Side-chain swaps in a minibinder against a Bacillales sigma factor

The starting design is a 63-residue minibinder that lays an opening loop and two helices across a mostly helical surface of its target, an RNA polymerase sigma factor from Bacillales. All structures and outcomes here are computed predictions rather than measurements, and real binding may differ.

Target sequence: MEFEYVKHMASMDTDTLDAIMEHYGSDIWNYAYFLTGQHALADDIAQEVFIKAYYGIHTFRGQSSLKTWLLTITRHTAFRHKKSFFLRRVTLLDRIQPAGHSISAETEYLDRQYTDDIWDIIMELPVKFREVLVLDLHYDMPIQQIAELLGIAAGTVKSRLYRARQKVQNKLGEHQI

Starting binder: SPFFSIFSNPESPEFKEFKSKVHKRIDIIKELRAKAGLTGELTDEELDDLFDKAKVELRKLKQ

The predicted pose of the binder on its target:
Amino acid sequence: MEFEYVKHMASMDTDTLDAIMEHYGSDIWNYAYFLTGQHALADDIAQEVFIKAYYGIHTFRGQSSLKTWLLTITRHTAFRHKKSFFLRRVTLLDRIQPAGHSISAETEYLDRQYTDDIWDIIMELPVKFREVLVLDLHYDMPIQQIAELLGIAAGTVKSRLYRARQKVQNKLGEHQI
Amino acid sequence: SPFFSIFSNPESPEFKEFKSKVHKRIDIIKELRAKAGLTGELTDEELDDLFDKAKVELRKLKQ
């Protein structure tokens, strides 16, 4: 029940903003990175998300969890940036991967390589399939919460997850030599 | 894993820099609001415009 008081705030002070950035910063930055595939753009989007939360807190009344509300802002902001990038540059059409890997020395080679292959494949998918997989696998969101965040029907989320899993399975077969 | 976080340690220089940038952008937006006479609640569209202008102002400061 962290930040329960936030749904009653008319305006946010800087101490609350700092606490929210500390608690949710990783979730927001990673979702922005997943949607754009670019470190610098994820930094910019995450900053904008927290500033939007700072100015827009009066619109949050607990209609969702604070995390879901922030991820919704992240998605909206990321698509605004992708639209701008697409019109000015071809970086959205370039390969999003490979992202750098933070590799722990203690991880088994086989487990690490299999994990990297799955996430590399997910990052290659069209964004509509990629985001449902990330929200399901990384954020552990129920289908109904994914549907709410994306503004689509729960049945559409189910069919996208099914198709996205099929695409991952097929590409895993292609990566085996 | 392709996922990365500068927020894993709240005492890290990277996270402190992120917070500093957020606070700097808030300060610039406050200045731009005052210059533009925007005295009410900001719409999403107005806020997006201020973000774009704040980016330009930040680039000028770094030159």

In the binder's opening loop, Phe3, Phe4 and Phe7 rest on a patch that includes the target's Trp29, Phe34 and Trp119. The first helix sets Phe15, Phe18 and Val22 against target Met21. The second places Phe51 on the target's Glu48, Ile51 and Lys52, with salt bridges on either side. Each variant is built on the running best, initially this design, and compared with it.

What happens with P2S and F3P, when binder Pro2 rests on target Trp119 and binder Phe3 on the target's Phe34, Trp119 and His138? Predicted binding is about the same, and the starting design stays. Ser2 only grazes target His138 and Pro3 has no lasting partner. Binder Phe4 picks up the target's Tyr33 and Phe34, which may make up for the missing ring.

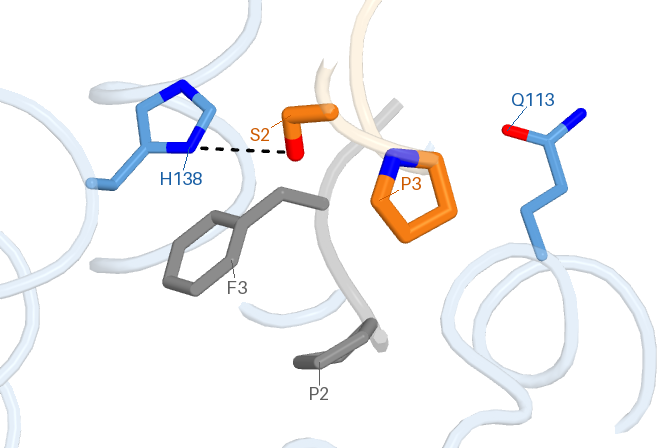
P2S and F3P near target Gln113 and His138, with the old binder laid onto the new pose, old side chains gray, new ones orange and target residues blue. Here and below, any dashes link polar atoms that lie close in one sampled model; some don't hold up in repeat predictions, and the text doesn't count them.

How do S1M and D52E fare, given that binder Ser1 has no steady contact and binder Asp52 forms a salt bridge with target Arg80? The prediction hardly moves, so neither is kept. Met1 brushes the target's Asp111 and His138, the longer Glu52 loses the bridge, and binder Arg25 loses its own to target Glu48. Exposed charge pairs compete with water, so these may be worth little.

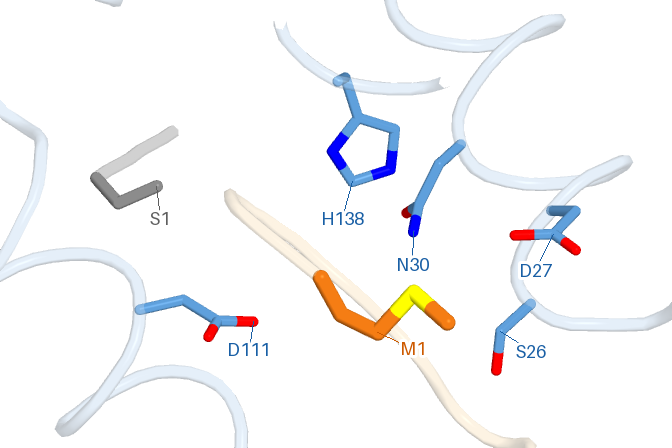
S1M, with the old binder laid onto the new pose, near target Asn30, Asp111 and His138.

Binder Pro10 lies against target Glu22, and binder Phe51 against the target's Glu48, Ile51 and Lys52, so what comes of P10Y and F51Y? The variant is predicted to bind about as well and is set aside. Tyr10 stays on Glu22, while Tyr51 leaves Lys52 and hydrogen bonds to the backbone of target Asp44. That bond may be offset by binder Asp48 nearing the like-charged target Glu48, which also loses its bridge to binder Arg25.

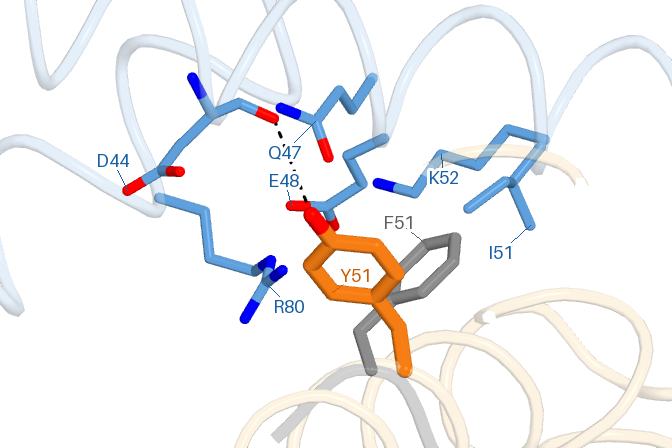
F51Y among target Asp44, Glu48, Ile51 and Lys52.

What if F15Y adds a hydroxyl to the ring on target Met21 and Glu22, while D52S removes the acid paired with target Arg80? Expected binding is similar, and the start remains the running best. Tyr15 touches only lightly and Ser52 has no steady partner. New hydrogen bonds from the binder's Ile26 backbone and Lys30 to the target's Tyr55 and Tyr54, respectively, may compensate.

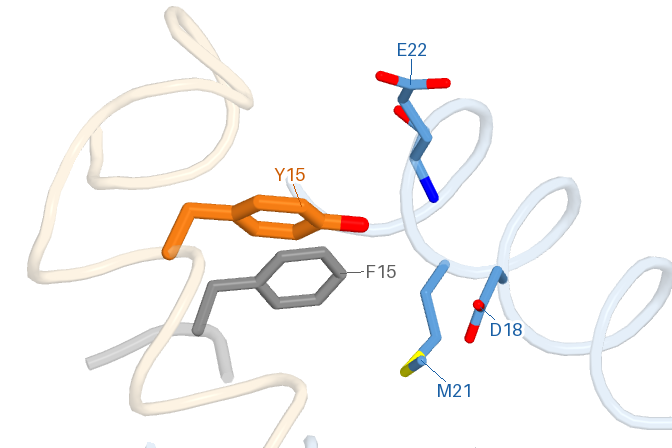
F15Y beside target Asp18, Met21 and Glu22.

Binder Ile6 skims target Asp43, and binder Lys21 leans on target Gln47. What do I6P and K21D do? This variant is predicted to bind better and becomes the running best. Pro6 settles on target Trp29, while Asp21 scarcely reaches Gln47. Binder Ser5 also meets Trp29 and gains a backbone hydrogen bond to target Asn30. Proline restricts a loop's motion and sits well on aromatic rings, a plausible explanation, although the two swaps are not separated here.

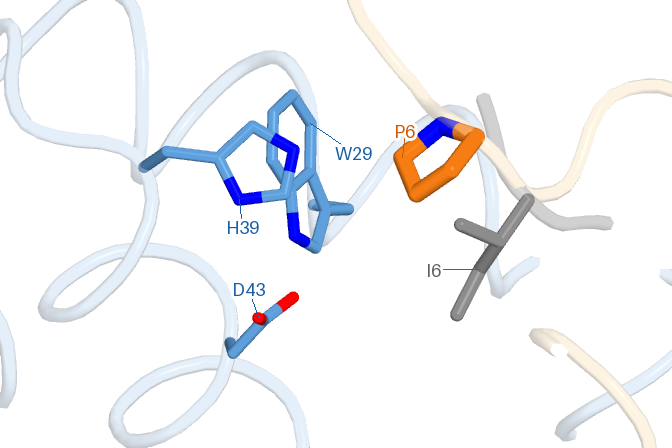
I6P with target Trp29, His39 and Asp43.

What follows when P2S replaces the proline on target Trp119, and F51I the ring on the target's Glu48, Ile51 and Lys52? Binding is predicted to be better, and both swaps join the running best. Ser2 has no steady contact, but the binder's new Ile51 keeps all three partners, and binder Leu47 gains the target's Lys52 and Tyr55. A compact side chain may let the second helix seat more comfortably, though the gain belongs to the pair.

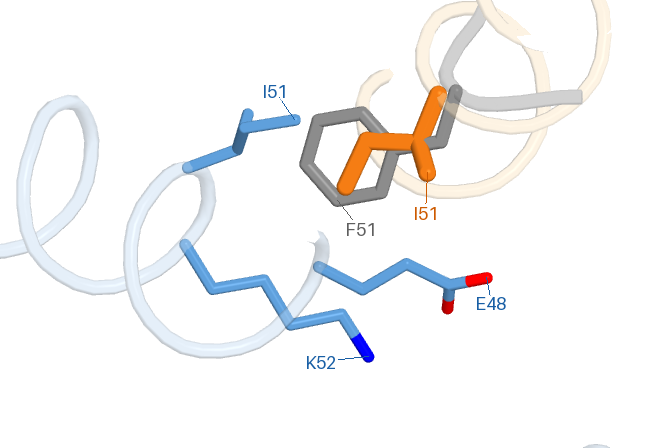
F51I against the target's Glu48, Ile51 and Lys52.

With binder Ser1 just reaching target His138 and binder Asp21 just reaching target Gln47, what do S1T and D21T bring? They leave predicted binding level and are dropped. Thr1 has no lasting contact, while Thr21 rests on Gln47. That gain may be cancelled as binder Phe7 loses its packing on target Ser26 and binder His23 leaves target Leu17.

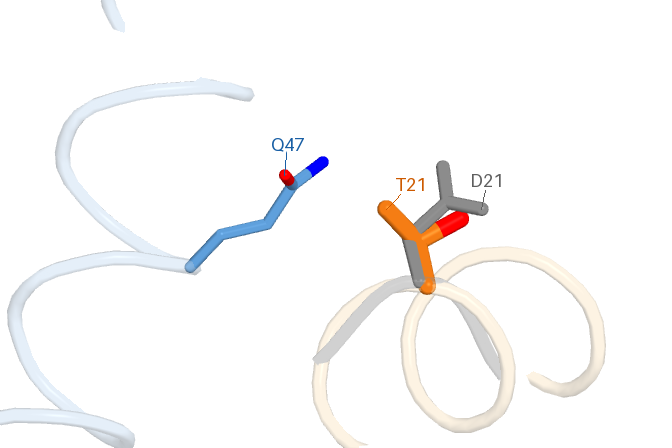
D21T next to target Gln47.

Binder Ser2 has no regular partner, while binder Phe3 now nestles among the target's Tyr33, Phe34, Tyr114, Trp119 and Met123. How do S2Y and F3V compare? The variant is predicted to bind much the same and is not kept. Val3 only grazes target Asn30, but Tyr2 lies on target Trp119 and His138, so one ring may partly stand in for another.

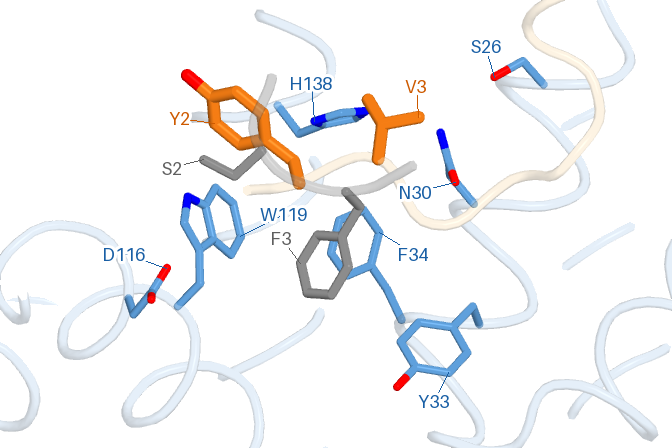
S2Y and F3V near target Asn30, Phe34, Trp119 and His138.

What about S1Q, at the serine brushing target His138, together with S2P, which returns proline to the unengaged second position? No real change in binding is predicted, and the running best stands. Gln1 still brushes His138, and Pro2 rests on it and on target Trp119. Since restoring proline seems to cost little, F51I is the likelier source of the earlier gain.

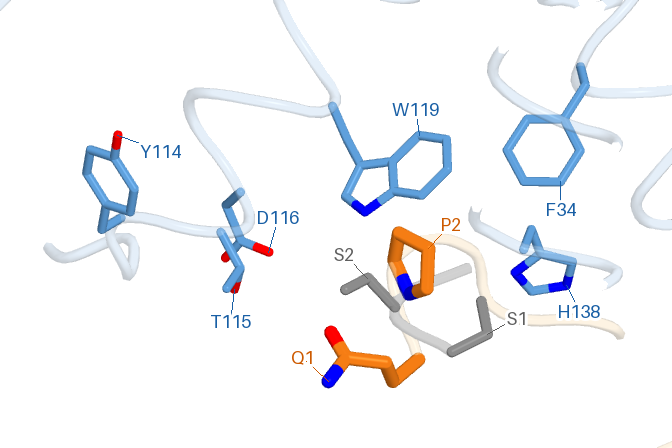
S1Q and S2P near target Tyr114, Trp119 and His138.

Suppose F3V takes the ring out of the cluster around target Phe34, and F4Y alters the one lightly touching target Trp29 and Asn30: what then? The prediction is about even, and neither swap is retained. Val3 skims Asn30, and Tyr4 makes a backbone hydrogen bond to it. The contacts do not readily explain why losing so much packing costs so little.

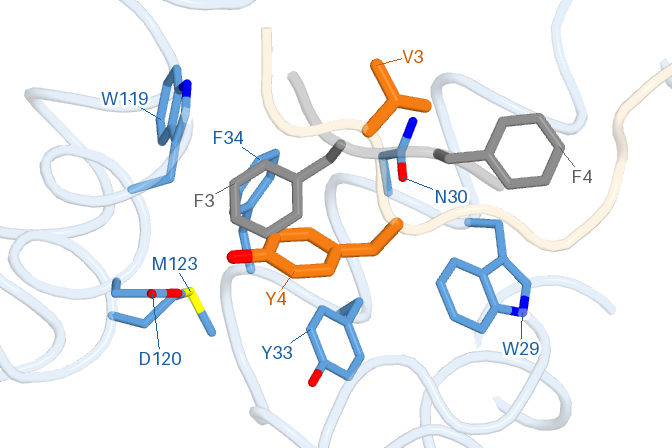
F3V and F4Y with target Trp29, Asn30, Phe34 and Trp119.

Binder His23 touches target Thr14 and Leu17 and hydrogen bonds to target Asp18, while binder Asp48 bridges to target Lys52 and Arg80. Where do H23W and D48G lead? Modelled binding stays about where it was, as does the running best. Trp23 keeps the histidine's partners and adds target Tyr54, whereas Gly48 gives up both bridges. The broader ring may repay the lost charge pairs.

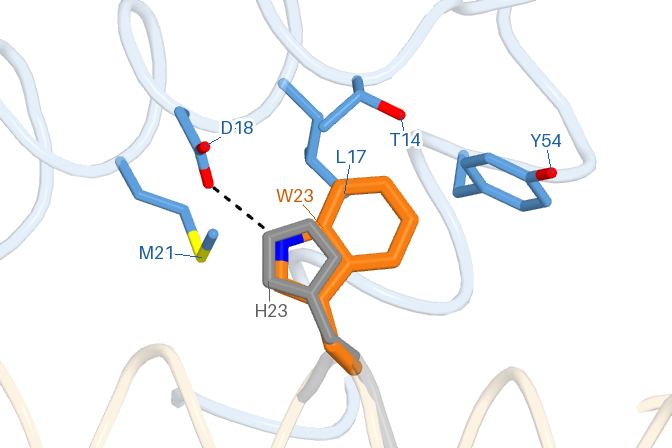
H23W among target Thr14, Leu17, Asp18 and Tyr54.

What results from E41T, at a glutamate hydrogen bonded to target His58, and I51E, at the isoleucine on the target's Glu48, Ile51 and Lys52? The variant is predicted to bind comparably and is left behind. Thr41 hardly reaches His58. Glu51 still lies on target Glu48 and Ile51 and forms a salt bridge with Lys52, an attraction that may balance repulsion from Glu48.

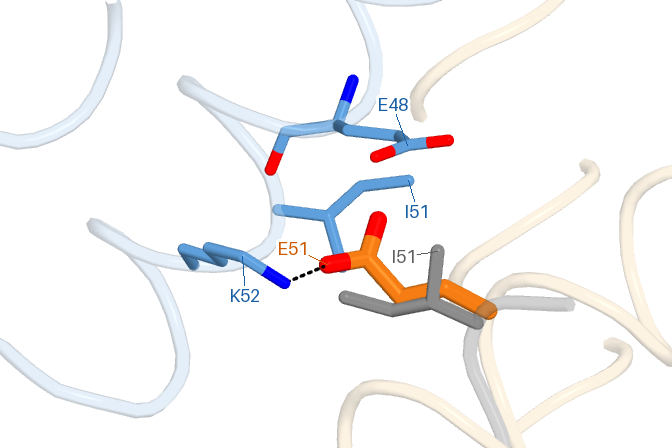
I51E beside the target's Glu48, Ile51 and Lys52.

How does the binder respond to S2N, at a serine without a steady partner, and D21N, at the acid grazing target Gln47? Predicted binding is essentially unchanged, so neither goes forward. Asn2 makes faint contact with target Trp119, and Asn21 with Gln47. The negative charge at binder position 21 appears dispensable, which points toward I6P as the more useful half of its pair.

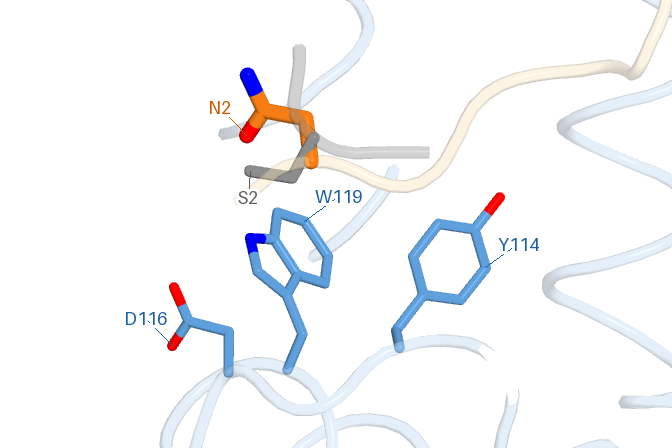
S2N near target Tyr114, Asp116 and Trp119.

And if S1Q changes the serine near target His138, while F3P replaces the ring lodged by target Phe34 and Trp119? The variant is expected to bind about equally well and is not adopted. Gln1 grazes His138, and Pro3 holds no contact. Binder Lys30 gains a hydrogen bond to target Tyr54, but the simpler reading is that Phe3 contributes less than its many neighbours suggest.

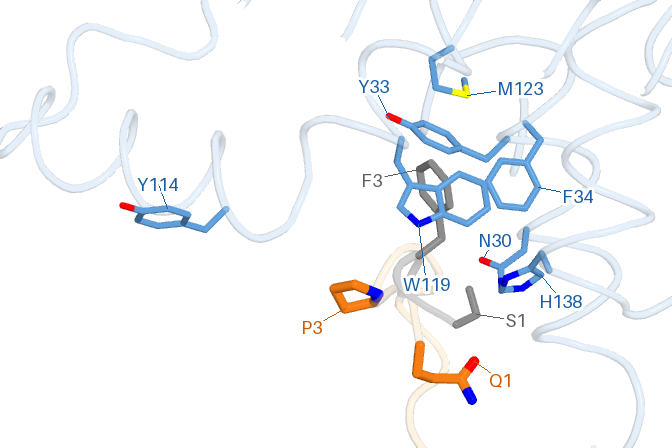
S1Q and F3P with target Tyr33, Phe34, Trp119 and His138.

Binder Asp21 sits at the edge of target Gln47, and binder Lys30 at the edge of target Tyr54 and Tyr55. What do D21T and K30D change? Very little in predicted binding, and the running best holds. Thr21 lies on Gln47, and Asp30 hydrogen bonds to Tyr55, as does the backbone of binder Ile26. Lost packing on target Ser26 and Leu17 may absorb these gains.

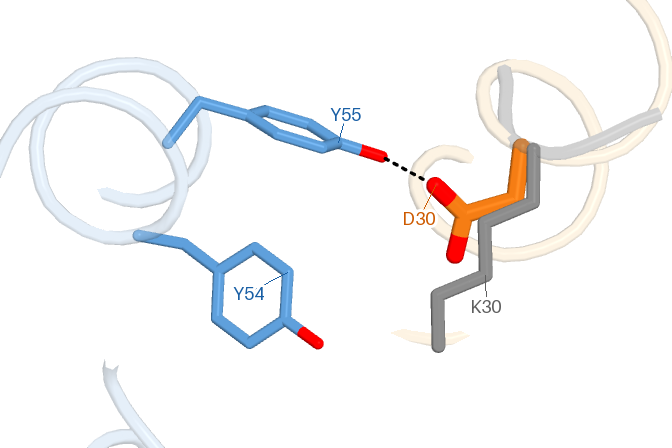
K30D beside target Tyr54 and Tyr55.

Binder Arg25 bridges to target Asp44, hydrogen bonds to target Gln47 and leans on target Ile51. What is the effect of R25L, along with S2N at the unengaged serine? The two designs are predicted to bind alike, so the swaps are discarded. Leu25 rests on Gln47 and Ile51, and Asn2 brushes target Thr115. Nonpolar packing, plus a new bridge from binder Lys55 to target Glu48, may replace the arginine's polar bonds.

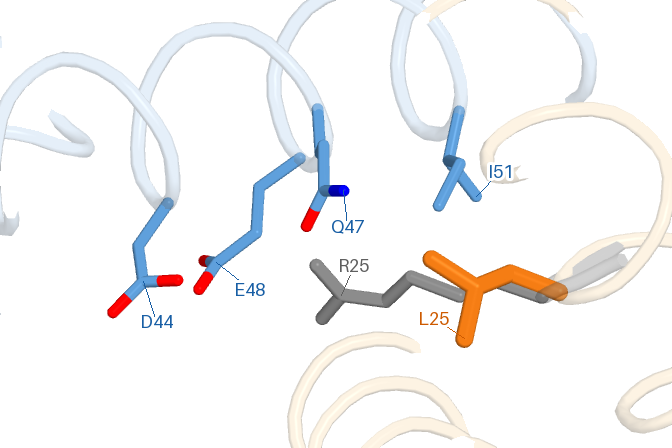
R25L among the target's Asp44, Gln47, Glu48 and Ile51.

What comes of S1L, at the serine skimming target His138, with I51W, at the isoleucine on the target's Glu48, Ile51 and Lys52? This variant is predicted to bind far worse and is rejected. Leu1 finds target Trp119 and Leu137. Trp51 reaches target Gln47 and hydrogen bonds to Glu48, but leaves Lys52. Binder Asp48 nears the like-charged Glu48, and binder Asp52 loses its bridge to target Arg80. The bulky ring probably unsettles the second helix, although S1L cannot be ruled out.

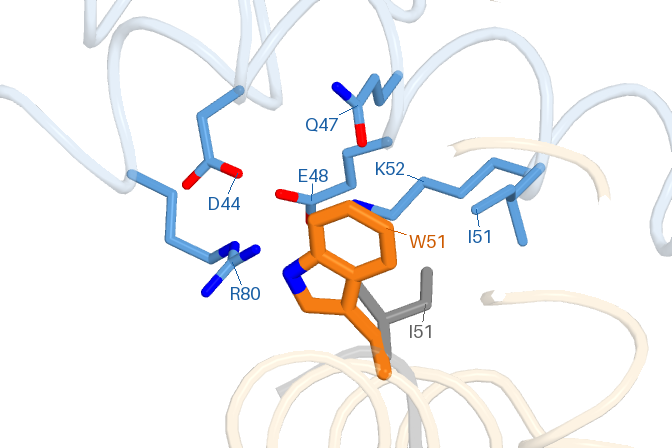
I51W among the target's Gln47, Glu48, Ile51, Lys52 and Arg80.

Binder Lys19 lies on target Met21 and bridges to target Glu22. How does K19R fare with I51M, at the isoleucine facing the target's Glu48, Ile51 and Lys52? Computed binding is on a par with the running best, which stays. Arg19 gives up the bridge and rests on target Asp18 and Met21. Met51 keeps all three partners, suggesting that a flexible nonpolar chain also fits this spot.

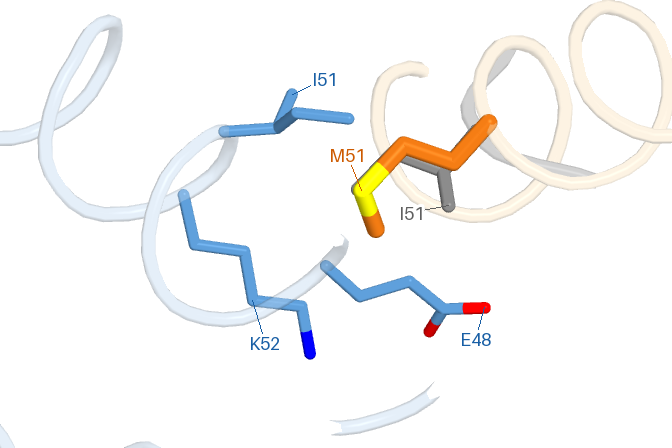
I51M against the target's Glu48, Ile51 and Lys52.

What happens when S2N, at the partnerless serine, accompanies F7Y, at the ring covering target Gly25, Ser26 and Trp29? The variant is predicted to bind about the same and is not carried forward. Asn2 grazes target Ser26 and Asn30. Tyr7 stays on Trp29 and hydrogen bonds to target Asp43, but no longer covers Gly25 and Ser26, perhaps an even trade.

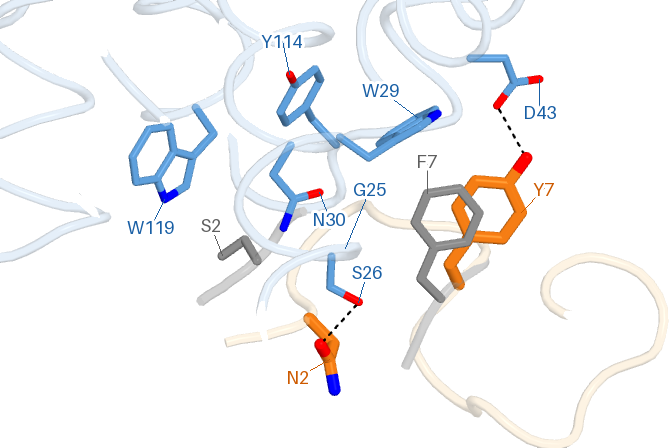
F7Y and S2N with target Gly25, Ser26, Trp29, Asn30 and Asp43.

The best design overall carries P2S, I6P, K21D and F51I, and is predicted to bind far better than the start.

Final binder: SSFFSPFSNPESPEFKEFKSDVHKRIDIIKELRAKAGLTGELTDEELDDLIDKAKVELRKLKQ

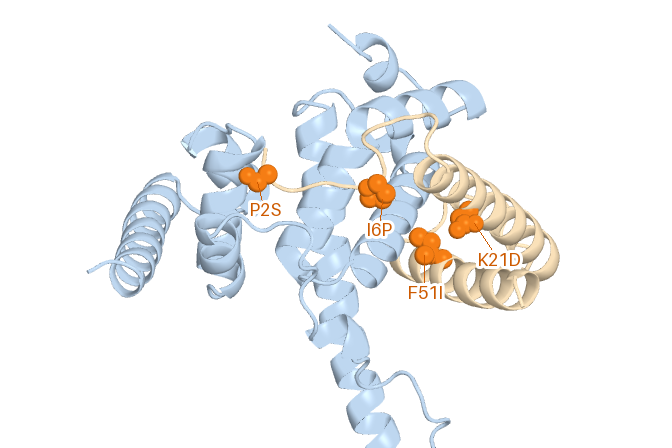
The whole final complex, with the target pale blue, the binder pale orange and side chains that differ from the start as orange spheres.

The predictions favor a binder that covers target Trp29 with its opening loop, using proline at position 6 and an aromatic ring at 7. Along the first helix, the nonpolar Phe15, Phe18, Val22, Ile26 and Ile29 carry the modelled interface from target Met21 to Tyr55, though only position 15 among them is varied. Binder position 23 accepts histidine or tryptophan, each able to pack and to hydrogen bond with target Asp18, and position 21 accepts several small polar residues.

At binder position 51, the predictions favor a moderately sized, nonaromatic side chain such as isoleucine or methionine against the target's Glu48, Ile51 and Lys52. Even glutamate is tolerated, while large rings, above all tryptophan, look best avoided. Binder positions 1 to 3 appear permissive, and individual salt bridges from positions 19, 25, 48 and 52 seem replaceable. Because the swaps come in pairs, these preferences are inferences, but they suggest that a comfortable fit does more for predicted binding to this target than added contacts alone.